The target was a DUF493 domain-containing protein from Larsenimonas.

Target sequence: MSASDELVDYPRDYGLRVVGDNVDQLELDVIALMEEHCGDSFDPDKVTTQPSSNGTYMSVRVSFRAESPQHLSLLFRALQANKRVRMVL

Starting nanobody, numbered sequentially along the chain: QVQLQESGGGLVQAGGSLRLSCAAAGRTSSIRTMGWFRQAPGKEREFVGTMLLLFGITYYADSVKGRFIISRDNAKNTVYLQMNSLKPEDTAVYYCAARVGPPTDFDDYDYWGQGTQVTVSS

Predicted complex (target, then binder):
């Protein structure tokens, strides 16, 4: 691929989709991690969720301000370490 | 806008290997993720795997984990699906998909290829 737009122009607005177990705790875990890593740039009232078509998984969508590629990398790692999280996109 | 073209499908014996390619054209620098899906006759389209391009992070469906590998060629705007240890149940039309998103866009995938047939004979 050519260089991604996501490699330049930080800080920037960024959105993530976290896919994991379809349980209420998934959203709570994601919100806690987002607040820890993004502070005031993260608004928990704007979080949305959507179950998979068969109900096995839940998708949690969040928006925040990414400060650097290193910030994103640490956030992805923290989210991926949660046992309920299957994918971070 | 982005255009995707799959190639590399065909007929292969069980236990064999096949590599699919997905060439991207257009505003390719805006692509965040590239994914592979498949659909067997009479079945719903099924997630196979995906790559987040920024960090090269990959995720796979349990049914293919350890057998399929997603990779890319940075210079050619191309993502690959290496399929090893193929089984008859891997028979399907395989689709490449791309997500291009502003920070607030949470839709799954925005662009899709036409599909390429993979047939695994016993």
């Amino acid at each position: 691929m050519s260089a991604s737009d996501e490699l330049v122009d930080y800080p920037r607005d960024y959105g993530l989709r976290v896919v994991g177990d379809n349980v209420d705790q998934l959203e709570l875990d994601v919100i806690a991690l987002m607040e820890e890593h993004c502070g005031d740039s993260f608004d928990p009232d704007k979080v949305t969720t959507q179950p998979s078509s068969n109900g096995t998984y839940m998708s949690v969508r969040v928006s925040f301000r990414a400060e650097s590629p290193q910030h994103l990398s640490l956030l992805f790692r923290a989210l991926q370490a949660n046992k309920r999280v299957r994918m971070v996109l | 806008q982005v255009q995707l073209q799959e190639s590399g499908g065909g007929l292969v014996q069980a236990g064999g290997s096949l590599r699919l390619s997905c060439a991207a054209a257009g505003r390719t620098s805006s692509i965040r993720t590239m994914g592979w899906f498949r659909q067997a006759p009479g079945k719903e389209r099924e997630f196979v795997g995906t790559m987040l391009l920024l960090f090269g992070i990959t995720y796979y469906a349990d049914s293919v984990k350890g057998r399929f590998i997603i990779s890319r060629d940075n210079a050619k705007n191309t993502v690959y699906l290496q399929m090893n240890s193929l089984k008859p149940e891997d028979t399907a039309v395989y689709y490449c998909a791309a997500r291009v998103g502003p920070p607030t866009d949470f839709d799954d995938y925005d662009y899709w290829g036409q599909g390429t047939q993979v047939t695994v004979s016993s």

All structures and all statements about binding below came from computation, and none from experiment.

The first step combined R32H, F55T and F106K. In CDR1, R32 had formed a salt bridge with target E6, lain against Y14 and hydrogen-bonded to the G15 backbone. F55 in CDR2 had covered target L72, S73 and F76, and F106 in CDR3 had touched target L16, R61 and V62. Predicted affinity decreased sharply, and the starting design remained the template, the best design so far. The variant could not be placed reliably. Losing a charge pair and two aromatic rings probably removed too much of the interface, although no single edit could be blamed.

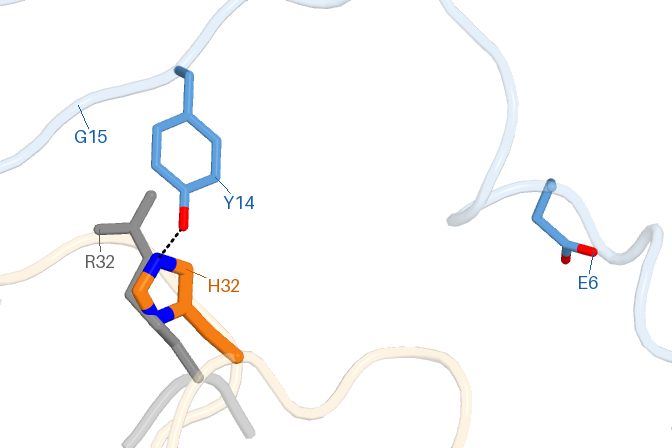
R32H near target E6, Y14 and G15, with the old side chain gray, the new one orange and target residues blue. The close-ups each come from a single predicted structure, whose polar contacts are dashed; the description keeps to bonds found in a majority of the models.

Next came S29G in CDR1 and Y59P in CDR2. S29 had hydrogen-bonded to target D5, while Y59 had rested on target R86 through L89 and hydrogen-bonded to Q80 and the V88 backbone. The variant scored far below the template and was dropped. No dependable complex emerged. Proline cannot reproduce tyrosine's contacts and may have distorted the backbone, while glycine may have loosened CDR1.

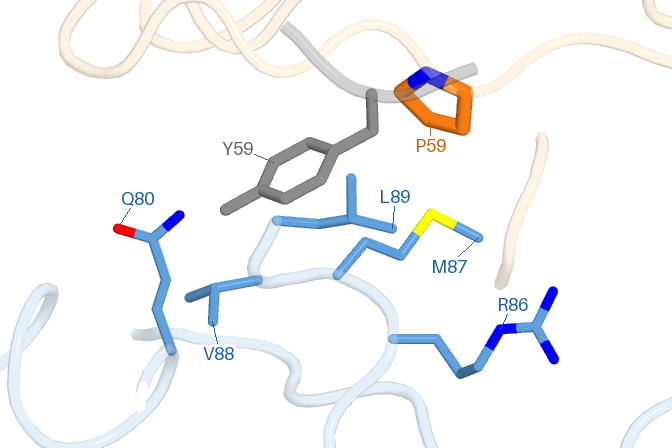
Y59P beside target Q80 and R86 through L89.

L52Q and L53I altered neighboring CDR2 leucines that had touched target F76 and M1, respectively. The pair was predicted to boost binding and entered the template. Q52 stayed against target F76, and I53 reached across target M1, S2 and A3. Binder I31 and R72 also engaged M1, while binder N74 released it. A closer fit around the target's N-terminus may have been responsible, but neither edit was tested alone.

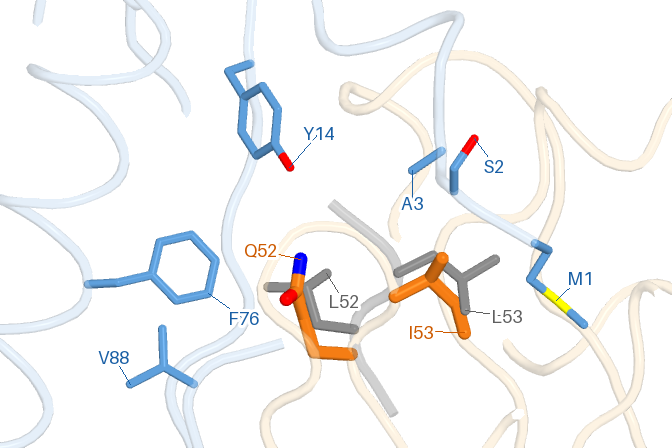
L52Q and L53I with target M1, S2, A3, Y14, F76 and V88.

T104Y enlarged a CDR3 residue that had only grazed target Y14 and G15. Predicted affinity was essentially unchanged, so T104 stayed. The tyrosine met target D13, but binder I53 and L54 lost target A3, and binder R72 lost its bond to target M1. The gain and the losses may have cancelled.

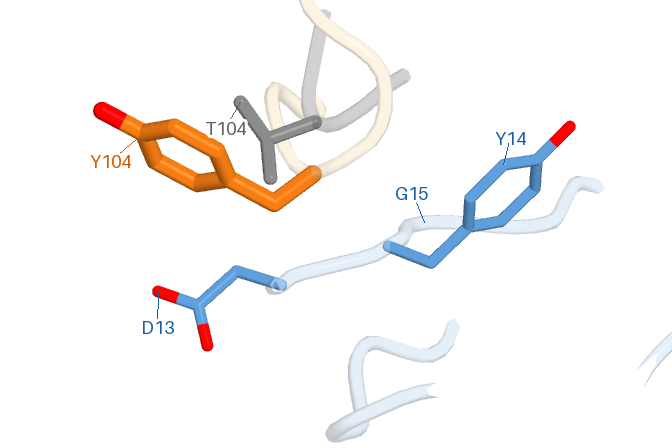
T104Y near target D13, Y14 and G15.

The following step introduced R32W, I53M and F106W. R32 had engaged target E6, Y14 and G15, I53 the target's first three residues, and F106 target L16 and R61. The variant came out behind in the prediction and was set aside. W32 retained only packing with target Y14, M53 touched only target M1, and W106 merely skimmed target S52 and S59. The larger rings apparently did not make up for the polar bonds and close fit that were lost.

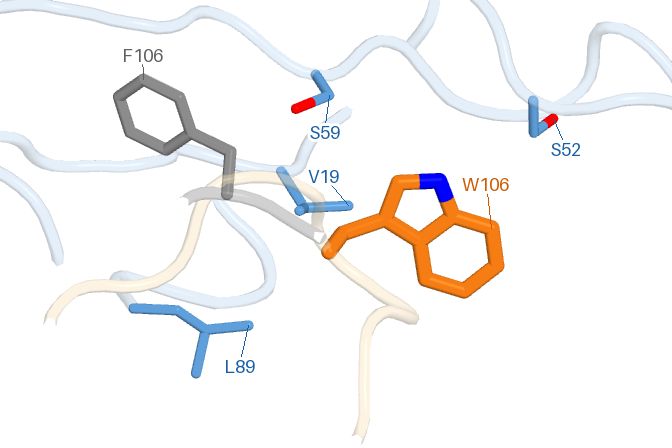
F106W near target V19, S52, S59 and L89, with the old binder overlaid on the new pose.

R99Q, P103D and D105R redistributed charge in CDR3. R99 had brushed target L89, P103 had leaned on target Y14, and D105 had lacked a consistent partner. Predicted affinity increased, and all three edits were carried forward. Q99 hydrogen-bonded to target R17, the D103 backbone bonded to target R61, and R105 lay against target Q50. Binder D107 gained a bond to the target S53 backbone, although binder R32 lost its salt bridge. Replacing an arginine near target R17 with a neutral hydrogen-bonding partner plausibly helped, but its share could not be separated.

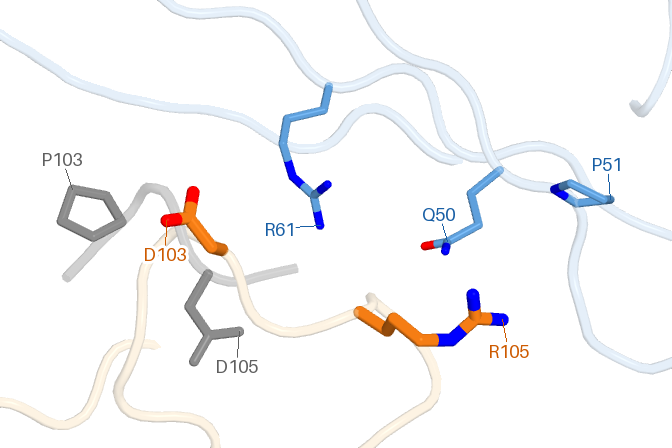
P103D and D105R near target Q50, P51 and R61, with the old binder overlaid on the new pose.

Y59L replaced the CDR2 tyrosine that had contacted target R86 and M87 and hydrogen-bonded to Q80 and the V88 backbone. This edit was predicted to diminish binding greatly and was not kept. The variant had no reliable placement. Hydrophobicity alone therefore seemed insufficient here, probably because the site called for the ring's reach, the hydroxyl's hydrogen bonding, or both.

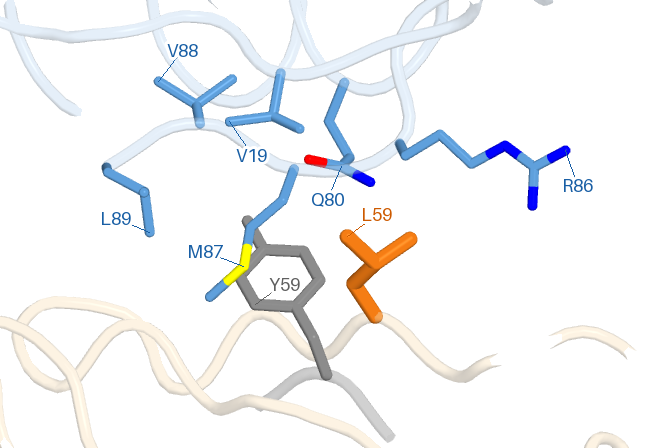
Y59L among target V19, Q80 and R86 through L89.

R105S shortened the CDR3 side chain that had rested on target Q50. The variant scored below the template, which kept its arginine. Serine made only glancing contact with target R17, Q50 and R61. Binder F106 lost target S59, though binder F47 gained target M87. The long arginine probably helped seat the loop against the target's strands.

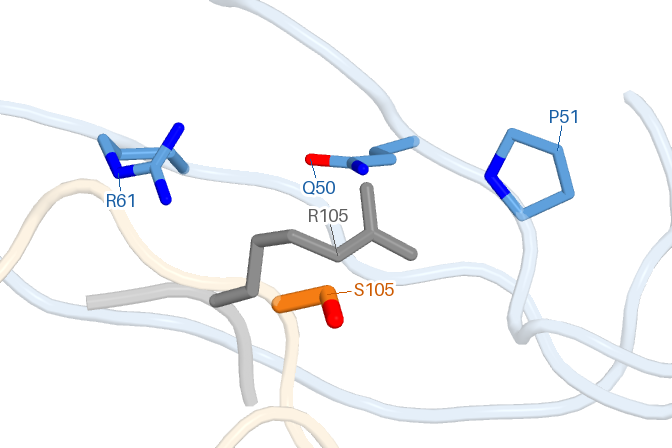
R105S with target Q50, P51 and R61.

P102S changed a CDR3 proline that had been in faint contact with target R17 and R61. The prediction came out about level, and the template was retained. Serine touched target G15, with no other change in contacts. Simply lifting proline's backbone constraint appeared to offer little.

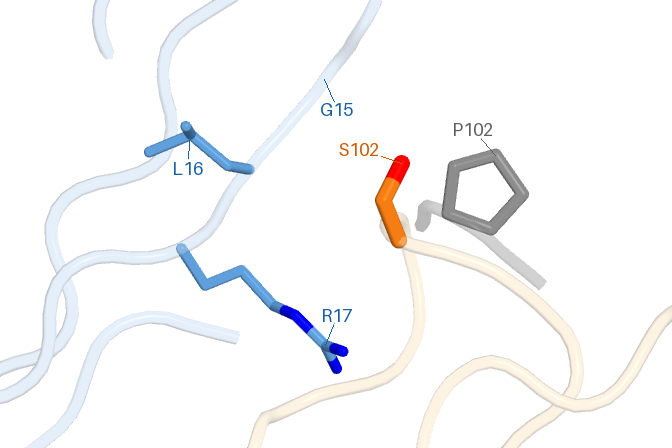
P102S beside target G15, L16 and R17.

S29I was then paired with F55P. S29 had only brushed target D5 and E6, whereas F55 had covered L72, S73 and F76 on a target helix. Predicted affinity decreased steeply, and both edits were discarded. I29 remained peripheral, P55 no longer reached target L72, and binder R32 and L54 lost contacts with target Y14. The small, rigid proline may have both uncovered the helix and bent CDR2, although it was not tested alone.

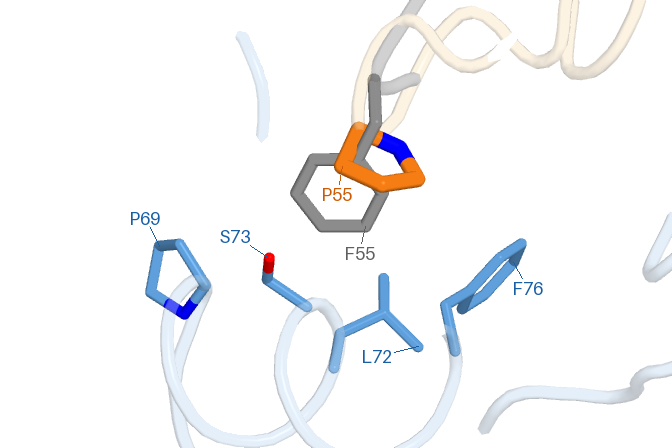
F55P against target P69, L72, S73 and F76.

Another step combined Q52N, F55R and D103V. Q52 had touched target F76 and L89, F55 had occupied the same helical patch as before, and the D103 backbone had bonded to target R61. The variant came out far behind in the prediction and was abandoned. With no trustworthy pose, contacts could not explain the result, though a charged arginine would be expected to suit target L72 and F76 poorly.

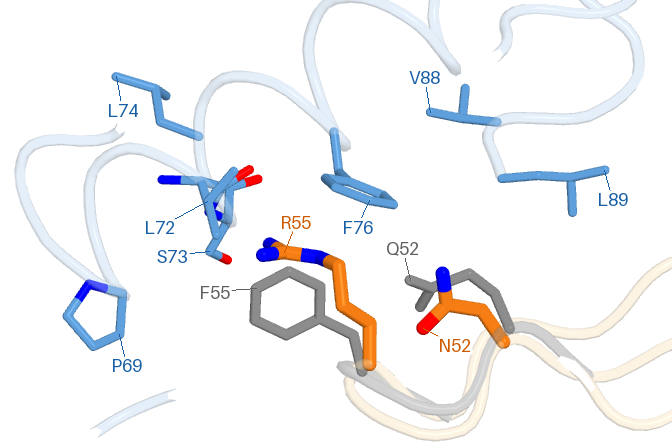
F55R and Q52N near target L72, S73, F76, V88 and L89, with the variant overlaid on the earlier design's pose.

I31L, G101P and D107S were applied together. I31 in CDR1 had touched target M1. In CDR3, G101 had skimmed target R17 and D107 had bonded to the target S53 backbone. The variant scored far below the template and was not adopted. L31 and P101 had no stable partners, S107 only grazed target R17 and R61, and binder R32, I57 and T104 also lost contacts. Such scattered losses suggested a broad disturbance, perhaps from forcing proline into a flexible glycine position.

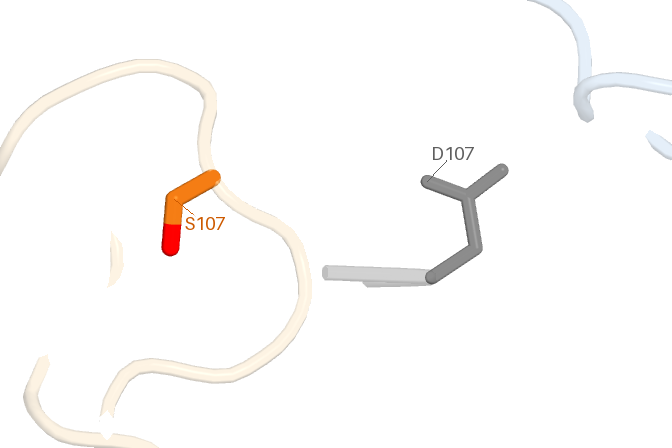
D107S, with the old binder overlaid on the new pose.

P102I returned to the proline lying loosely beside target R17 and R61. The variant scored above the template and replaced it. Isoleucine packed against target G15, R17 and R61, and its backbone hydrogen-bonded to R61. Binder F106 gained target M87, and binder D107 gained target S52. Since serine had made little difference here, the benefit likely depended on a branched nonpolar side chain filling the space beside the arginines' aliphatic stems.

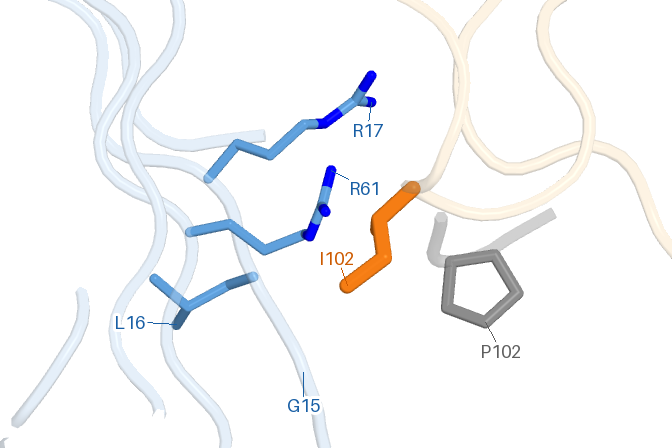
P102I beside target G15, L16, R17 and R61.

The next edits were M34Q, L54T and I102V. M34 in CDR1 had touched target M1, L54 in CDR2 had spanned target Y14 and L72, and I102 had contacted target G15, R17 and R61. The set was predicted to diminish binding, and the template stood. Q34 had no lasting contact, and T54 exchanged its packing for a hydrogen bond to target Y14. V102 kept target G15 and the backbone bond but stopped packing against either arginine. Reduced nonpolar contact at any of the three sites could have contributed.

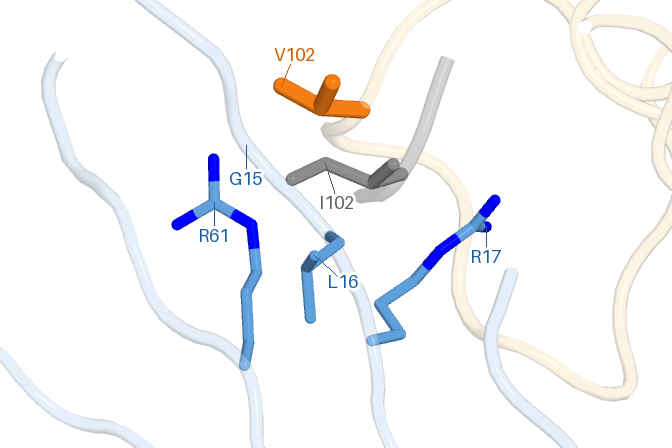
I102V with target G15, L16, R17 and R61.

I53L and D103L placed leucine at two positions, of which the first had contacted target M1 and the second had by now only brushed target R61. Predicted affinity decreased, and neither edit was retained. L53 still touched target M1, the L103 backbone bonded to target R61, and binder R105 gained target S52. These contacts did not account for the decline.

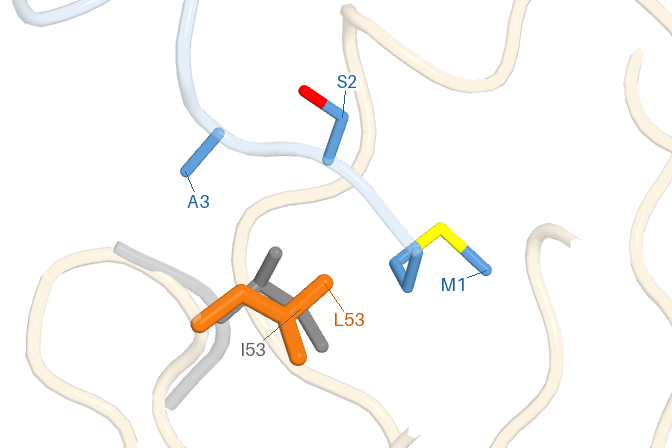
I53L near target M1, S2 and A3.

Q52L, R105G and F106N followed. Q52 had touched target F76 and L89, R105 had engaged target Q50 and the P51 backbone, and F106 had sat among target V19, S52, Y57, S59 and M87. The variant came out far behind in the prediction and was rejected. The binder shifted, L52 kept only target F76, G105 and N106 scarcely reached target R61, and binder I102 lost its packing. Binder D107 formed salt bridges with target R17 and R61, but these apparently could not replace the bulky CDR3 contacts.

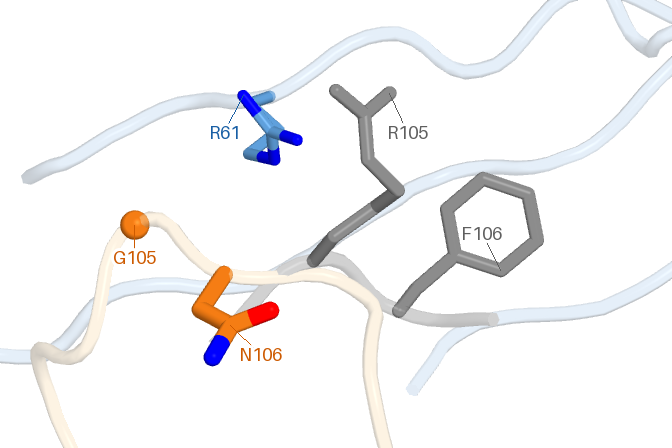
F106N and R105G near target R61, with the old binder overlaid on the new pose.

F55L was combined with D107G. F55 had covered target L72, S73 and F76, while D107 had touched target S52 and hydrogen-bonded to S53. Predicted affinity decreased greatly, leaving the template unchanged. L55 reached only target F76, G107 had no regular partner, and binder F106 lost target S52 and S59. The hold on both the helix and the S52–S53 loop seemed to loosen, so neither edit could be singled out.

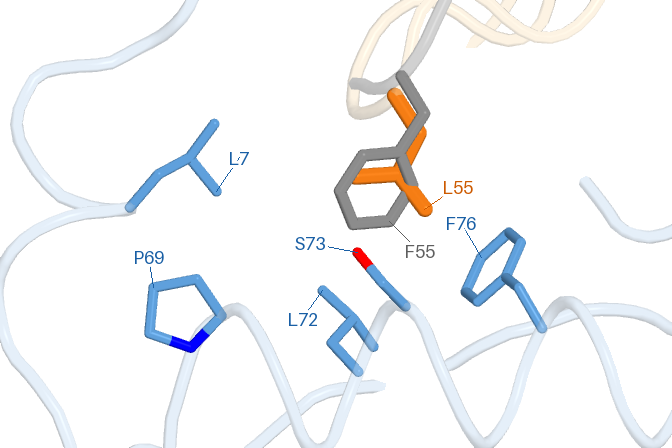
F55L near target L7, P69, L72, S73 and F76.

I102P and D107S altered two CDR3 residues, the first previously set against target G15, R17 and R61 and the second against target S52 and S53. The variant scored far below the template and was dropped. P102 made no persistent contact, S107 only skimmed target R17, and binder R105 and F106 lost their contacts with target Q50 through S52. Positions 102 and 107 may have braced the residues between them.

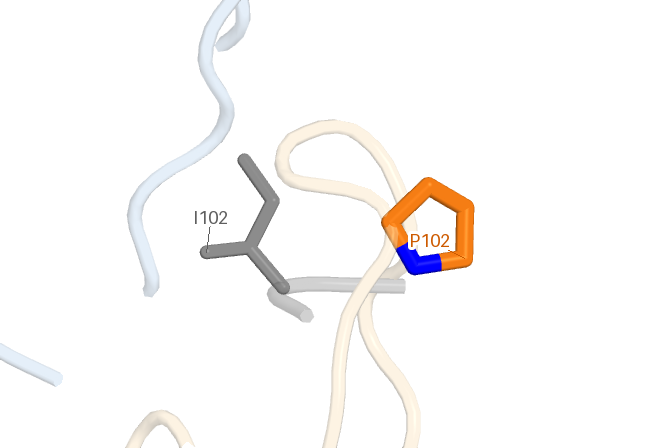
I102P, with the old binder overlaid on the new pose.

The best design overall carried L52Q, L53I, R99Q, P102I, P103D and D105R. Its predicted affinity was far above that of the starting nanobody, and its interface was modelled with moderate confidence.

Final sequence: QVQLQESGGGLVQAGGSLRLSCAAAGRTSSIRTMGWFRQAPGKEREFVGTMQILFGITYYADSVKGRFIISRDNAKNTVYLQMNSLKPEDTAVYYCAAQVGIDTRFDDYDYWGQGTQVTVSS

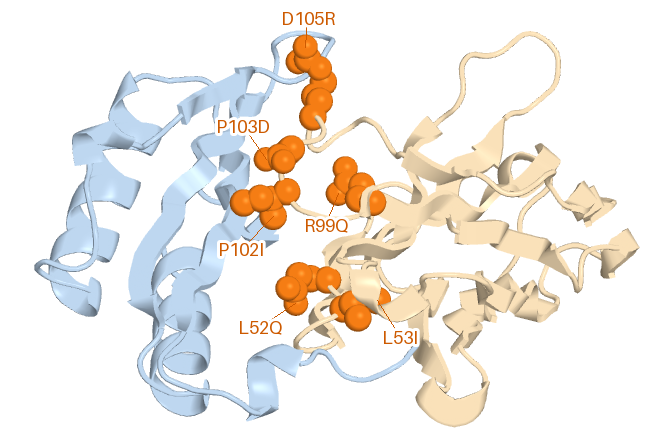
The whole final complex, with the target pale blue, the binder pale orange and side chains that differ from the start as orange spheres.

Taken together, the predictions favored a binder that gripped this target mainly through CDR2 and CDR3. In CDR2, they favored phenylalanine at 55 on the helical patch of target L72, S73 and F76, and tyrosine at 59 linking target Q80 to the V88 backbone. Leucine could not stand in for that tyrosine. Every replacement of F55 also fared very poorly, although always alongside other edits. Binder Q52, I53 and L54 supplied the surrounding packing, and R32 in CDR1 added hydrogen bonds to target Y14 and G15.

In CDR3, single edits supported a branched hydrophobic isoleucine at 102 against target G15, R17 and R61, and a long arginine at 105 reaching target Q50. Combined edits pointed, less directly, to neutral glutamine at 99 beside target R17, phenylalanine at 106 among target V19, Y57 and M87, and aspartate at 107 bonding to target S53. The predictions disfavored variants that stripped the aromatic rings from binder positions 55, 59 or 106, shortened 105 or 107, put tryptophan at 32 and 106, or introduced proline into the contact loops. New salt bridges or hydrogen bonds did not rescue variants that had given up close packing.